Biochemist: A glutamine on one of the target's helices sits against the binder's backbone. What are these proteins?

Structural biologist: A DUF1311 domain-containing protein from Comamonadaceae and a nanobody, numbered sequentially along each chain. Every structure and binding outcome here is computed, with no assay behind it.

Biochemist: The target reads: MQRWVVMGLSLWLLAWGAAAQTRGDQAFTCQRAASKIDGLIEDWHAMVLEYQAEAKNPSVLQMWAEHRKGRLKTNFQKHCNRQWENHQAIFVCFSGSVTELGLALCRQVDTNPNDWQYKP

The starting nanobody reads: QVQLVESGGGLVQAGGSLRLSCAASESISSLFGMGWFRQAPGPEREFVATIANIGGITYYRNSVKGRFTISRDNAKNTVYLQMNNMKPEDTAVYYCAALKYDVRRGAGEEWYWGQGTQVTVSS

Predicted complex (target, then binder):
């Protein structure tokens, strides 16, 4: 009964709590985005070193440094919650990513005039 | 189910140029990104270049940067790879790829692949 994709229950929860669940959607998305980032950051860092266009990407370098210390998942989740109103589209994109290239392409969904940057 | 058809492969001498084309069955403006991969003899496909749907952000493998250019023509539903100053190391089957990703659903990325076109660079 805790499955979010059960059709009858899912529709009822969406209709019943759409406005009341806004914080829940943010928290769930940020947790999932943090997990995806933590799981893919080693490959994303390797991609940055390989592809010269990403060589000056301080966000990826910082996230990799935090991953090596075992702190990225927690720190990214806090970052996502702090920056949600400014950059929610990129966090939604991160939360569904499967490859480091898909993560890198998420930059295109950020419509904020101040580009998303990772700062712990 | 995006269908992709590559063309433009062939034999070229080192230092020469080729242009690959990839026609898509869907509007490329609705795809999250498109790119080129290649596979030399061996099991691994390697990334070559990609172009994002919005803003046209591009990424290149270092070994091709400055020599290869990815571009797109939305009106023709086609993405291109211009390959200049080619080297024997560029010899491979080149695959067009498209990424379909609905960020609103959080469903994850889906990759679609063409059948490939052979590129051979003679020394």
């Amino acid at each position: 009964m805790q499955r979010w994709v059960v059709m009858g229950l899912s529709l009822w929860l969406l209709a019943w709590g759409a406005a009341a669940q806004t914080r829940g959607d943010q928290a769930f998305t940020c947790q999932r985005a943090a997990s995806k980032i933590d799981g893919l950051i080693e490959d994303w860092h390797a991609m940055v070193l390989e592809y010269q266009a990403e060589a000056k990407n301080p966000s990826v370098l910082q996230m990799w440094a935090e991953h090596r210390k075992g702190r990225l998942k927690t720190n990214f989740q806090k970052h996502c919650n702090r920056q949600w109103e400014n950059h929610q589209a990129i966090f939604v994109c991160f939360s569904g990513s499967v490859t480091e290239l898909g993560l890198a392409l998420c930059r295109q969904v950020d419509t904020n005039p101040n580009d998303w940057q990772y700062k712990p | 189910q995006v269908q992709l058809v590559e063309s433009g492969g062939g034999l070229v001498q080192a230092g020469g140029s080729l242009r690959l084309s990839c026609a898509a069955s869907e509007s490329i403006s609705s795809l999250f990104g498109m790119g080129w991969f290649r596979q030399a003899p061996g099991p691994e496909r390697e990334f070559v270049a990609t172009i994002a749907n919005i803003g046209g952000i591009t990424y290149y493998r270092n070994s091709v940067k400055g020599r290869f250019t990815i571009s797109r023509d939305n009106a023709k539903n086609t993405v291109y790879l211009q390959m200049n100053n080619m080297k024997p190391e560029d010899t491979a089957v080149y695959y067009c790829a498209a990424l379909k990703y609905d960020v609103r659903r959080g469903a994850g990325e889906e990759w679609y692949w063409g059948q490939g076109t052979q590129v051979t660079v003679s020394s």

Structural biologist: That glutamine, Gln108, hydrogen-bonds to the backbone of binder Phe32, Asn53 and Ile54. Nearby target Leu101 and Leu105 offer hydrophobic surface, while binder Glu109 hydrogen-bonds to the target's Val98–Thr99 loop.

Biochemist: The first round mutates the binder with Phe32→Tyr + Ile57→Leu. What happens?

Structural biologist: The pair is predicted to weaken binding greatly. Phe32 in CDR1 ordinarily nestles against target Cys93 and Leu105, and Ile57 in CDR2 against Arg107. A hydroxyl may suit that greasy spot poorly, but the variant has no reliable placement to inspect.

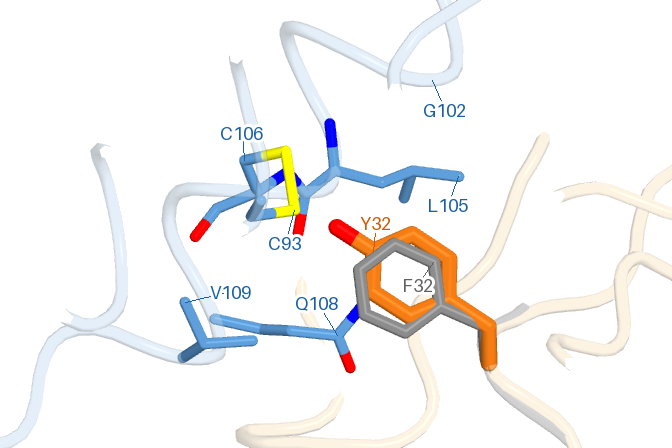
Phe32→Tyr on the earlier pose near target Cys93, Leu105 and Gln108, with the old side chain gray, the new orange and the target blue. These views use one predicted model apiece and draw its polar contacts as dashes; some don't hold up in repeat predictions, and the text doesn't count them.

Biochemist: And Trp111→Thr, in CDR3?

Structural biologist: That is predicted to strengthen binding, and it becomes the working design. Tryptophan rests on target Leu101, whereas threonine only grazes Thr99. Binder Tyr59 trades target Ala104 for Tyr51, but the contacts don't explain the gain.

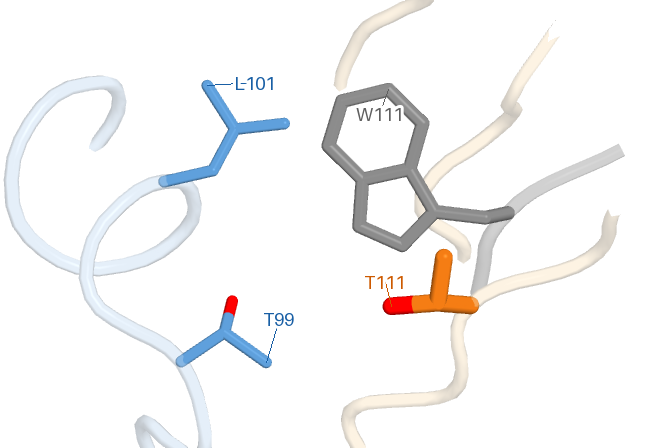
Trp111→Thr with target Thr99 and Leu101.

Biochemist: What about Ile57→Lys + Tyr101→Glu?

Structural biologist: Predicted binding weakens sharply, with no trustworthy pose. Binder Tyr101 covers target Cys93 and Gly96, which glutamate would probably do poorly, and lysine would bring positive charge near target Arg107. Either could be responsible.

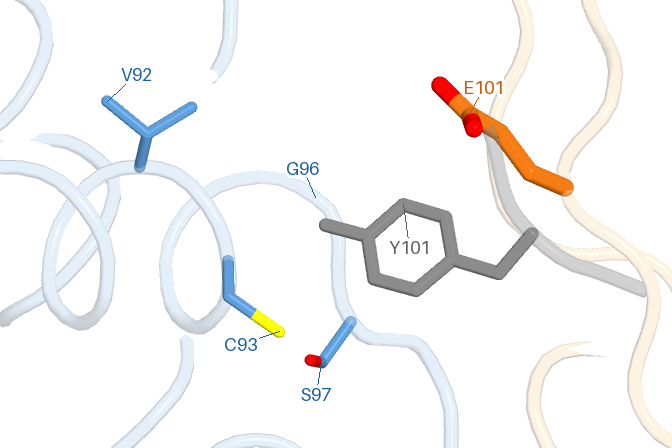
Tyr101→Glu on the earlier pose near target Cys93 and Gly96.

Biochemist: Next is Arg104→Gly + Arg105→Gly + Ala107→Leu.

Structural biologist: These are predicted to weaken binding severely. None of these CDR3 positions holds the target steadily, before or after, yet the pose shifts and binder Ala52 leaves target Gln108. The glycines may loosen the loop.

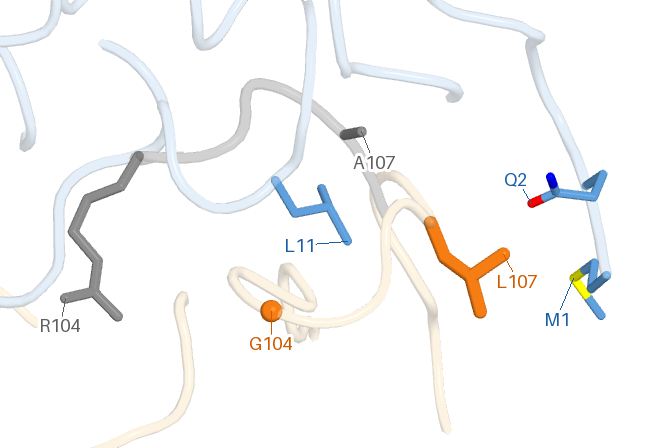
Ala107→Leu + Arg104→Gly, with the old binder on the new pose, and target Met1, Gln2 and Leu11.

Biochemist: How does Tyr59→Trp + Arg104→Trp fare?

Structural biologist: It is predicted to weaken binding. In CDR2, Trp59 keeps target Tyr51 and adds Ala104 and Leu105, while the previously free position 104 reaches target Ala89 and Val92. The added contacts leave the loss unexplained.

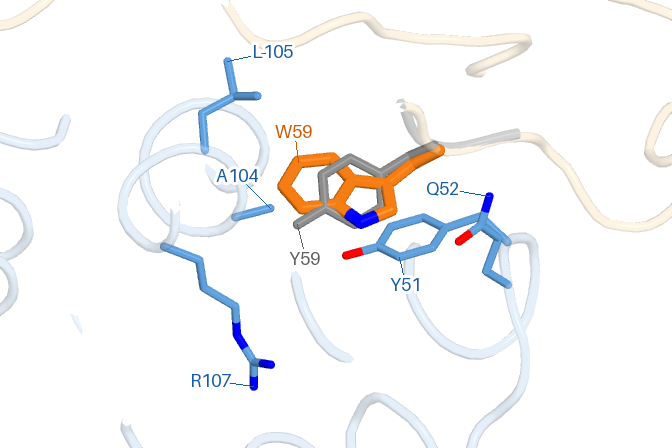
Tyr59→Trp with target Tyr51, Ala104 and Leu105.

Biochemist: And Asn53→Ser + Gly106→Lys + Glu109→Ile?

Structural biologist: Binding is predicted to weaken drastically, and no dependable pose emerges. Isoleucine cannot make Glu109's hydrogen bonds to target Val98 and Thr99, a plausible cause. However, Asn53 bonds to target Gln108 and Gly106 skims target Gly96, so either could contribute.

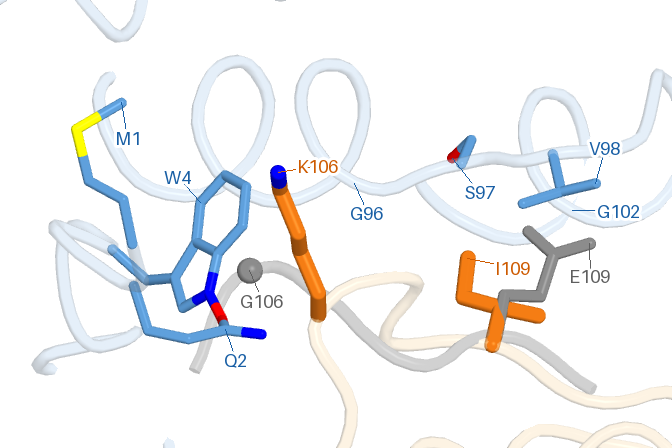
Glu109→Ile + Gly106→Lys on the earlier pose near target Gly96, Ser97 and Val98.

Biochemist: Then Thr50→Leu + Tyr101→Phe + Arg105→Asp?

Structural biologist: Together they are predicted to strengthen binding, so all join the working design. In CDR2, Leu50 extends threonine's contact with target Leu101 to Leu105. Phe101 gives up tyrosine's hydrogen bonds to the Cys93 and Gly96 backbone but adds packing on target Trp16 and Ser97. Binder position 105 stays clear. The pose shifts, bringing binder Phe32 onto target Trp12. Better hydrophobic fit is a likely reason, though no mutation is isolated.

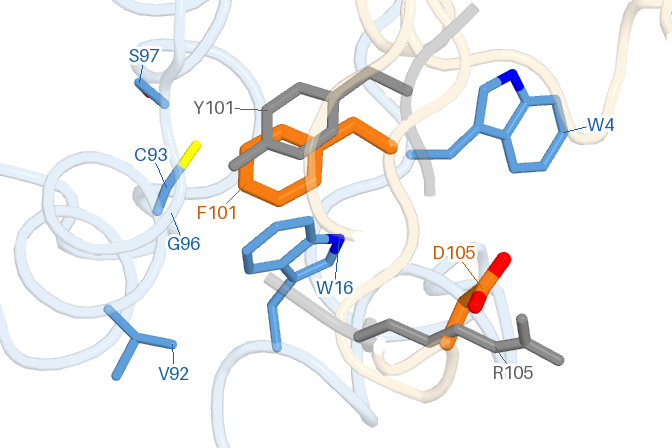
Tyr101→Phe + Arg105→Asp with target Trp16, Cys93, Gly96 and Ser97.

Biochemist: What does Gly33→Tyr do in CDR1?

Structural biologist: It is predicted to weaken binding greatly. Glycine lies just at the edge of target Leu105, probably leaving no room for a ring, though the variant's placement is too uncertain to tell.

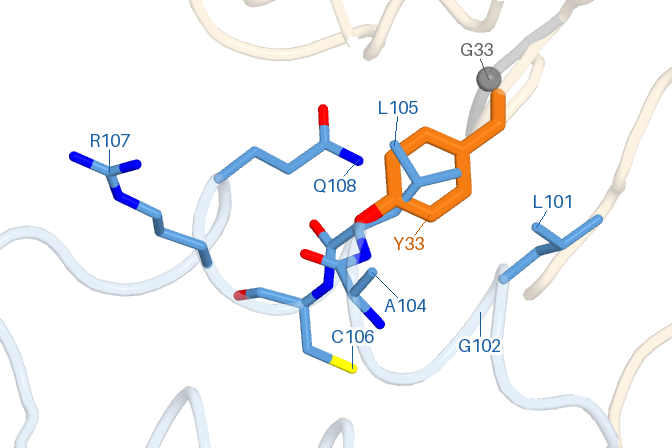
Gly33→Tyr on the earlier pose near target Leu101 and Leu105.

Biochemist: And Ile57→Thr + Arg104→Glu?

Structural biologist: The prediction is weakened binding. Threonine loses isoleucine's hold on target Arg107 and Gln108, and glutamate only brushes target Ala15, where arginine now rests. Both shorter, polar replacements seem to cover less surface.

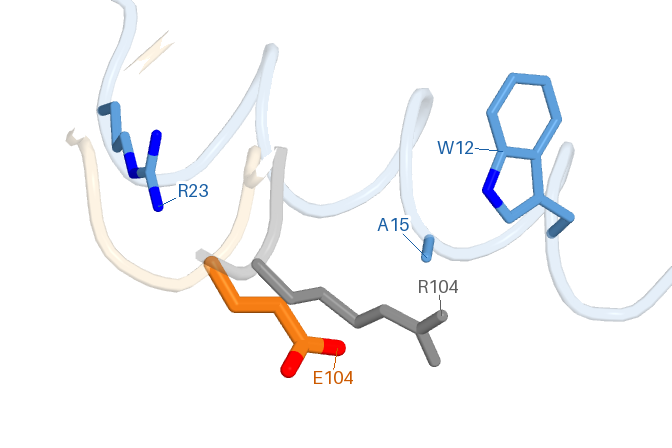
Arg104→Glu with target Trp12, Ala15 and Arg23.

Biochemist: What of Asp102→Leu, in CDR3?

Structural biologist: Alone, it is predicted to weaken binding substantially. Aspartate lightly touches target Trp12 and Trp16, but leucine settles on neither, and binder Ile57 slips off target Gln108. Perhaps aspartate helps shape the loop.

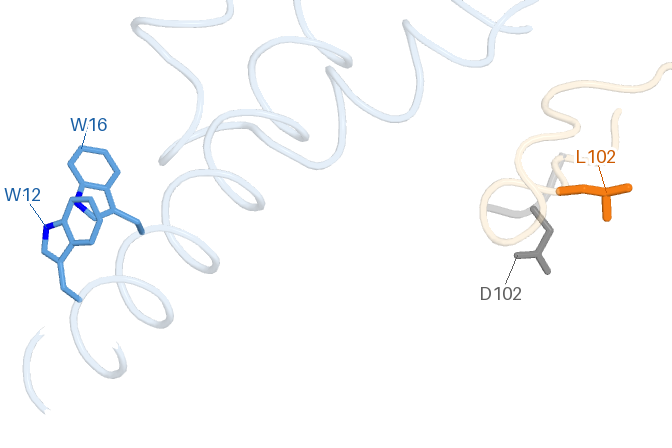
Asp102→Leu with target Trp12 and Trp16.

Biochemist: Now Ser30→Asn + Tyr59→Val + Leu99→Ile.

Structural biologist: Predicted binding weakens by a wide margin. Val59 touches target Tyr51, losing tyrosine's contacts with Met47, Gln52 and Ala104. In CDR3, position 99 moves from target Leu101 to Leu105, and binder Leu50 also leaves Leu101. Position 30 still grazes target Trp12. Uncovering Leu101 may be part of the cost.

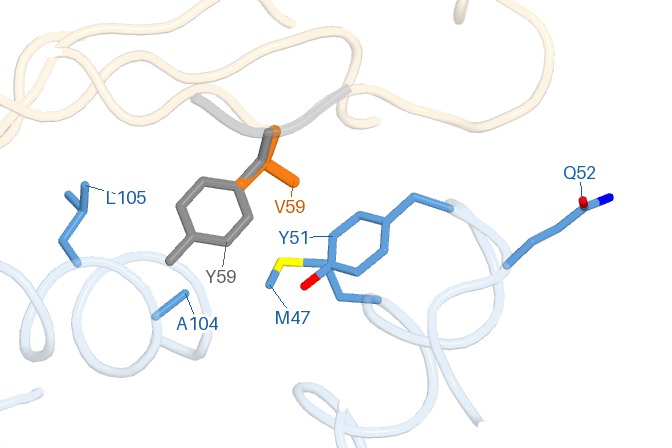
Tyr59→Val with target Met47, Tyr51, Gln52 and Ala104.

Biochemist: And Ala52→Ser + Tyr59→Ile?

Structural biologist: This pair is predicted to strengthen binding and enters the working design. Ser52 keeps target Gln108 and adds Leu105. Ile59 exchanges tyrosine's contacts, including a hydrogen bond to target Ala104, for Tyr51, Ala53 and Glu54. Binder Ile54 regains Gln108 and Ile57 reaches Leu105, suggesting that CDR2 sits more snugly.

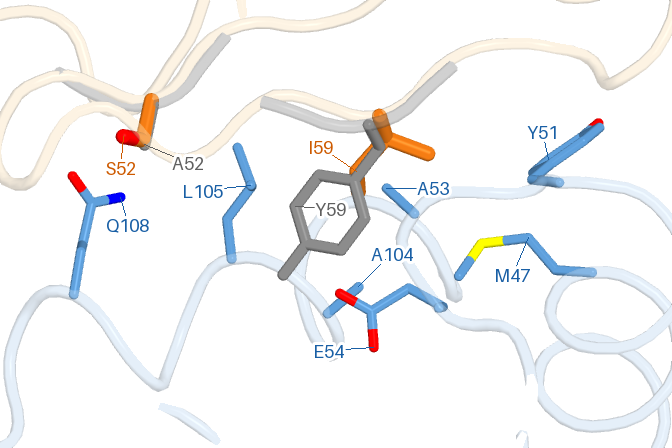
Tyr59→Ile + Ala52→Ser with target Tyr51, Ala53, Glu54, Leu105 and Gln108.

Biochemist: How about Gly108→Trp, in CDR3?

Structural biologist: A large weakening of binding is predicted. Like glycine, tryptophan merely skims target Gly96, adding a faint touch on target Arg32. Meanwhile binder Ser52 and Ile54 stop packing against target Gln108, so the bulk may disturb the fit elsewhere.

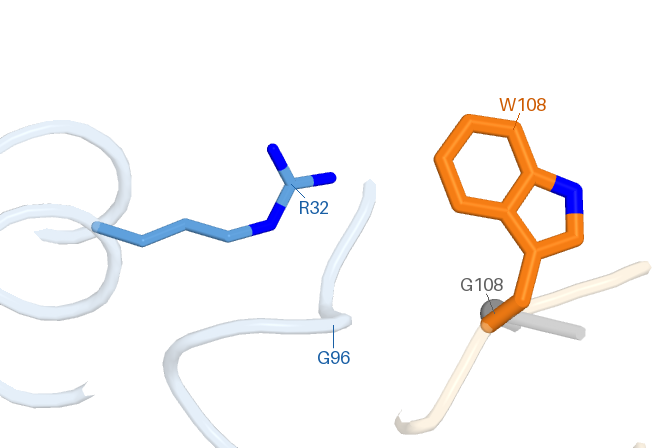
Gly108→Trp with target Arg32 and Gly96.

Biochemist: Then Phe32→Met + Ile54→Val + Phe101→Asn?

Structural biologist: They are predicted to weaken binding heavily, and the pose shifts. Met32 loses target Trp12 and Trp16, Val54 loses Trp12 and Leu13, and Asn101 loses Trp16 while hydrogen-bonding to Cys93. Backbone bonds to target Gln108 survive, so lost hydrophobic packing is the likelier cause.

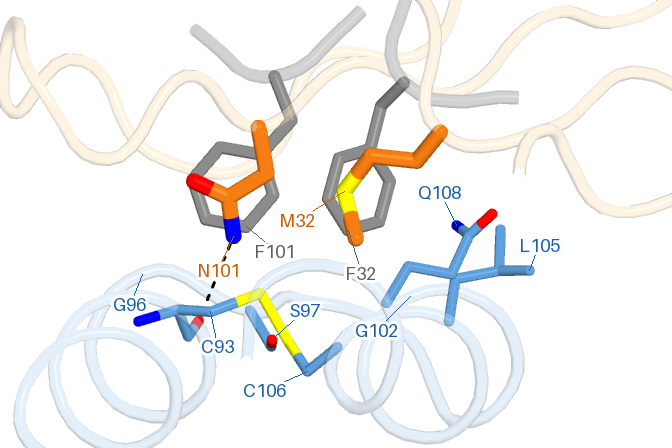
Phe32→Met + Phe101→Asn with target Cys93, Gly96, Leu105 and Gln108.

Biochemist: And Ile57→Tyr?

Structural biologist: That too is predicted to weaken binding greatly. Isoleucine fits against target Leu105, Arg107 and Gln108, while tyrosine retains only Arg107, and binder Phe32 leaves target Trp16. Shape apparently matters more than size here.

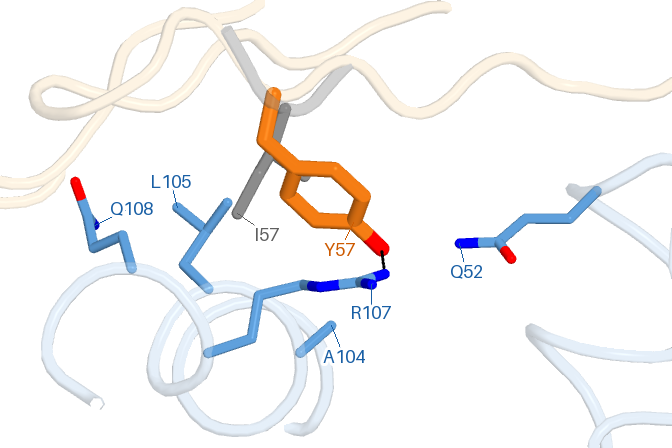
Ile57→Tyr with target Leu105, Arg107 and Gln108.

Biochemist: What about Asp102→Leu + Arg104→Glu + Gly106→Asp?

Structural biologist: Binding is predicted to weaken steeply. Asp106 turns glycine's slight contact with target Arg23 into a salt bridge, but Leu102 and Glu104 let go of target Trp12, Trp16 and Ala15. Asp102→Leu is costly alone, so the salt bridge's own worth is unclear.

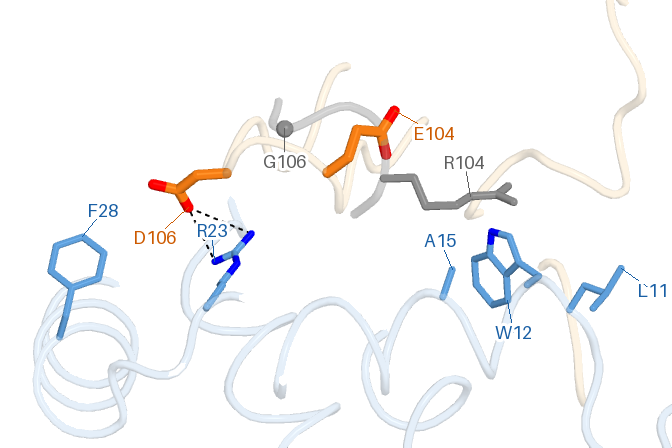
Arg104→Glu + Gly106→Asp with target Trp12, Ala15 and Arg23.

Biochemist: And Ile54→Ser + Leu99→Ile?

Structural biologist: These are predicted to weaken binding considerably. Ser54 loses target Trp12, Leu13 and the backbone bond to Gln108, while Ile99 only brushes target Leu101, which leucine presses against. Binder Phe32 also leaves both target tryptophans, suggesting that these hydrophobic contacts support one another.

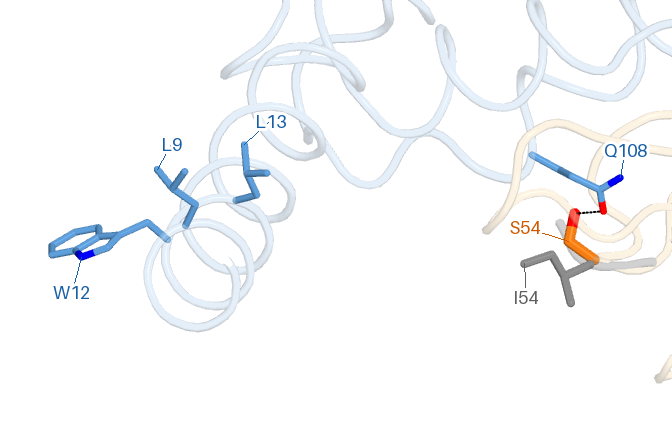
Ile54→Ser with target Trp12, Leu13 and Gln108.

Biochemist: Which design comes out best?

Structural biologist: The one carrying Thr50→Leu + Ala52→Ser + Tyr59→Ile + Tyr101→Phe + Arg105→Asp + Trp111→Thr. It has a confidently modelled interface and is predicted to bind far more strongly than the start.

Its sequence is: QVQLVESGGGLVQAGGSLRLSCAASESISSLFGMGWFRQAPGPEREFVALISNIGGITIYRNSVKGRFTISRDNAKNTVYLQMNNMKPEDTAVYYCAALKFDVRDGAGEETYWGQGTQVTVSS

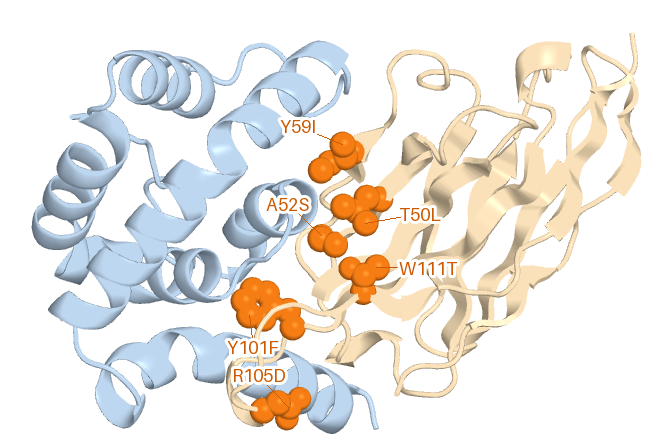
The whole final complex, with the target pale blue, the binder pale orange and side chains differing from the start as orange spheres.

Biochemist: So what does this target want from a binder?

Structural biologist: The predictions favor close hydrophobic packing bordered by hydrogen bonds. Binder Phe32, Ile54 and Phe101 together cover target Trp12, Trp16 and Cys93. Aliphatic Leu50, Ile57 and Leu99 cover target Leu101 and Leu105, with small Ser52 alongside, and Ile59 meets target Tyr51. Target Gln108 pairs with the binder backbone at 32, 53 and 54. Binder Glu109 anchors the target's Val98–Thr99 loop, and framework Arg61 forms a salt bridge with target Glu50.

They favor threonine over tryptophan at binder 111 and keeping Asp102, and they disfavor bulky rings at binder 33, 57 and 108. Polar replacements at 54, 57 and 101 also look best avoided, although that evidence comes only from combined mutations.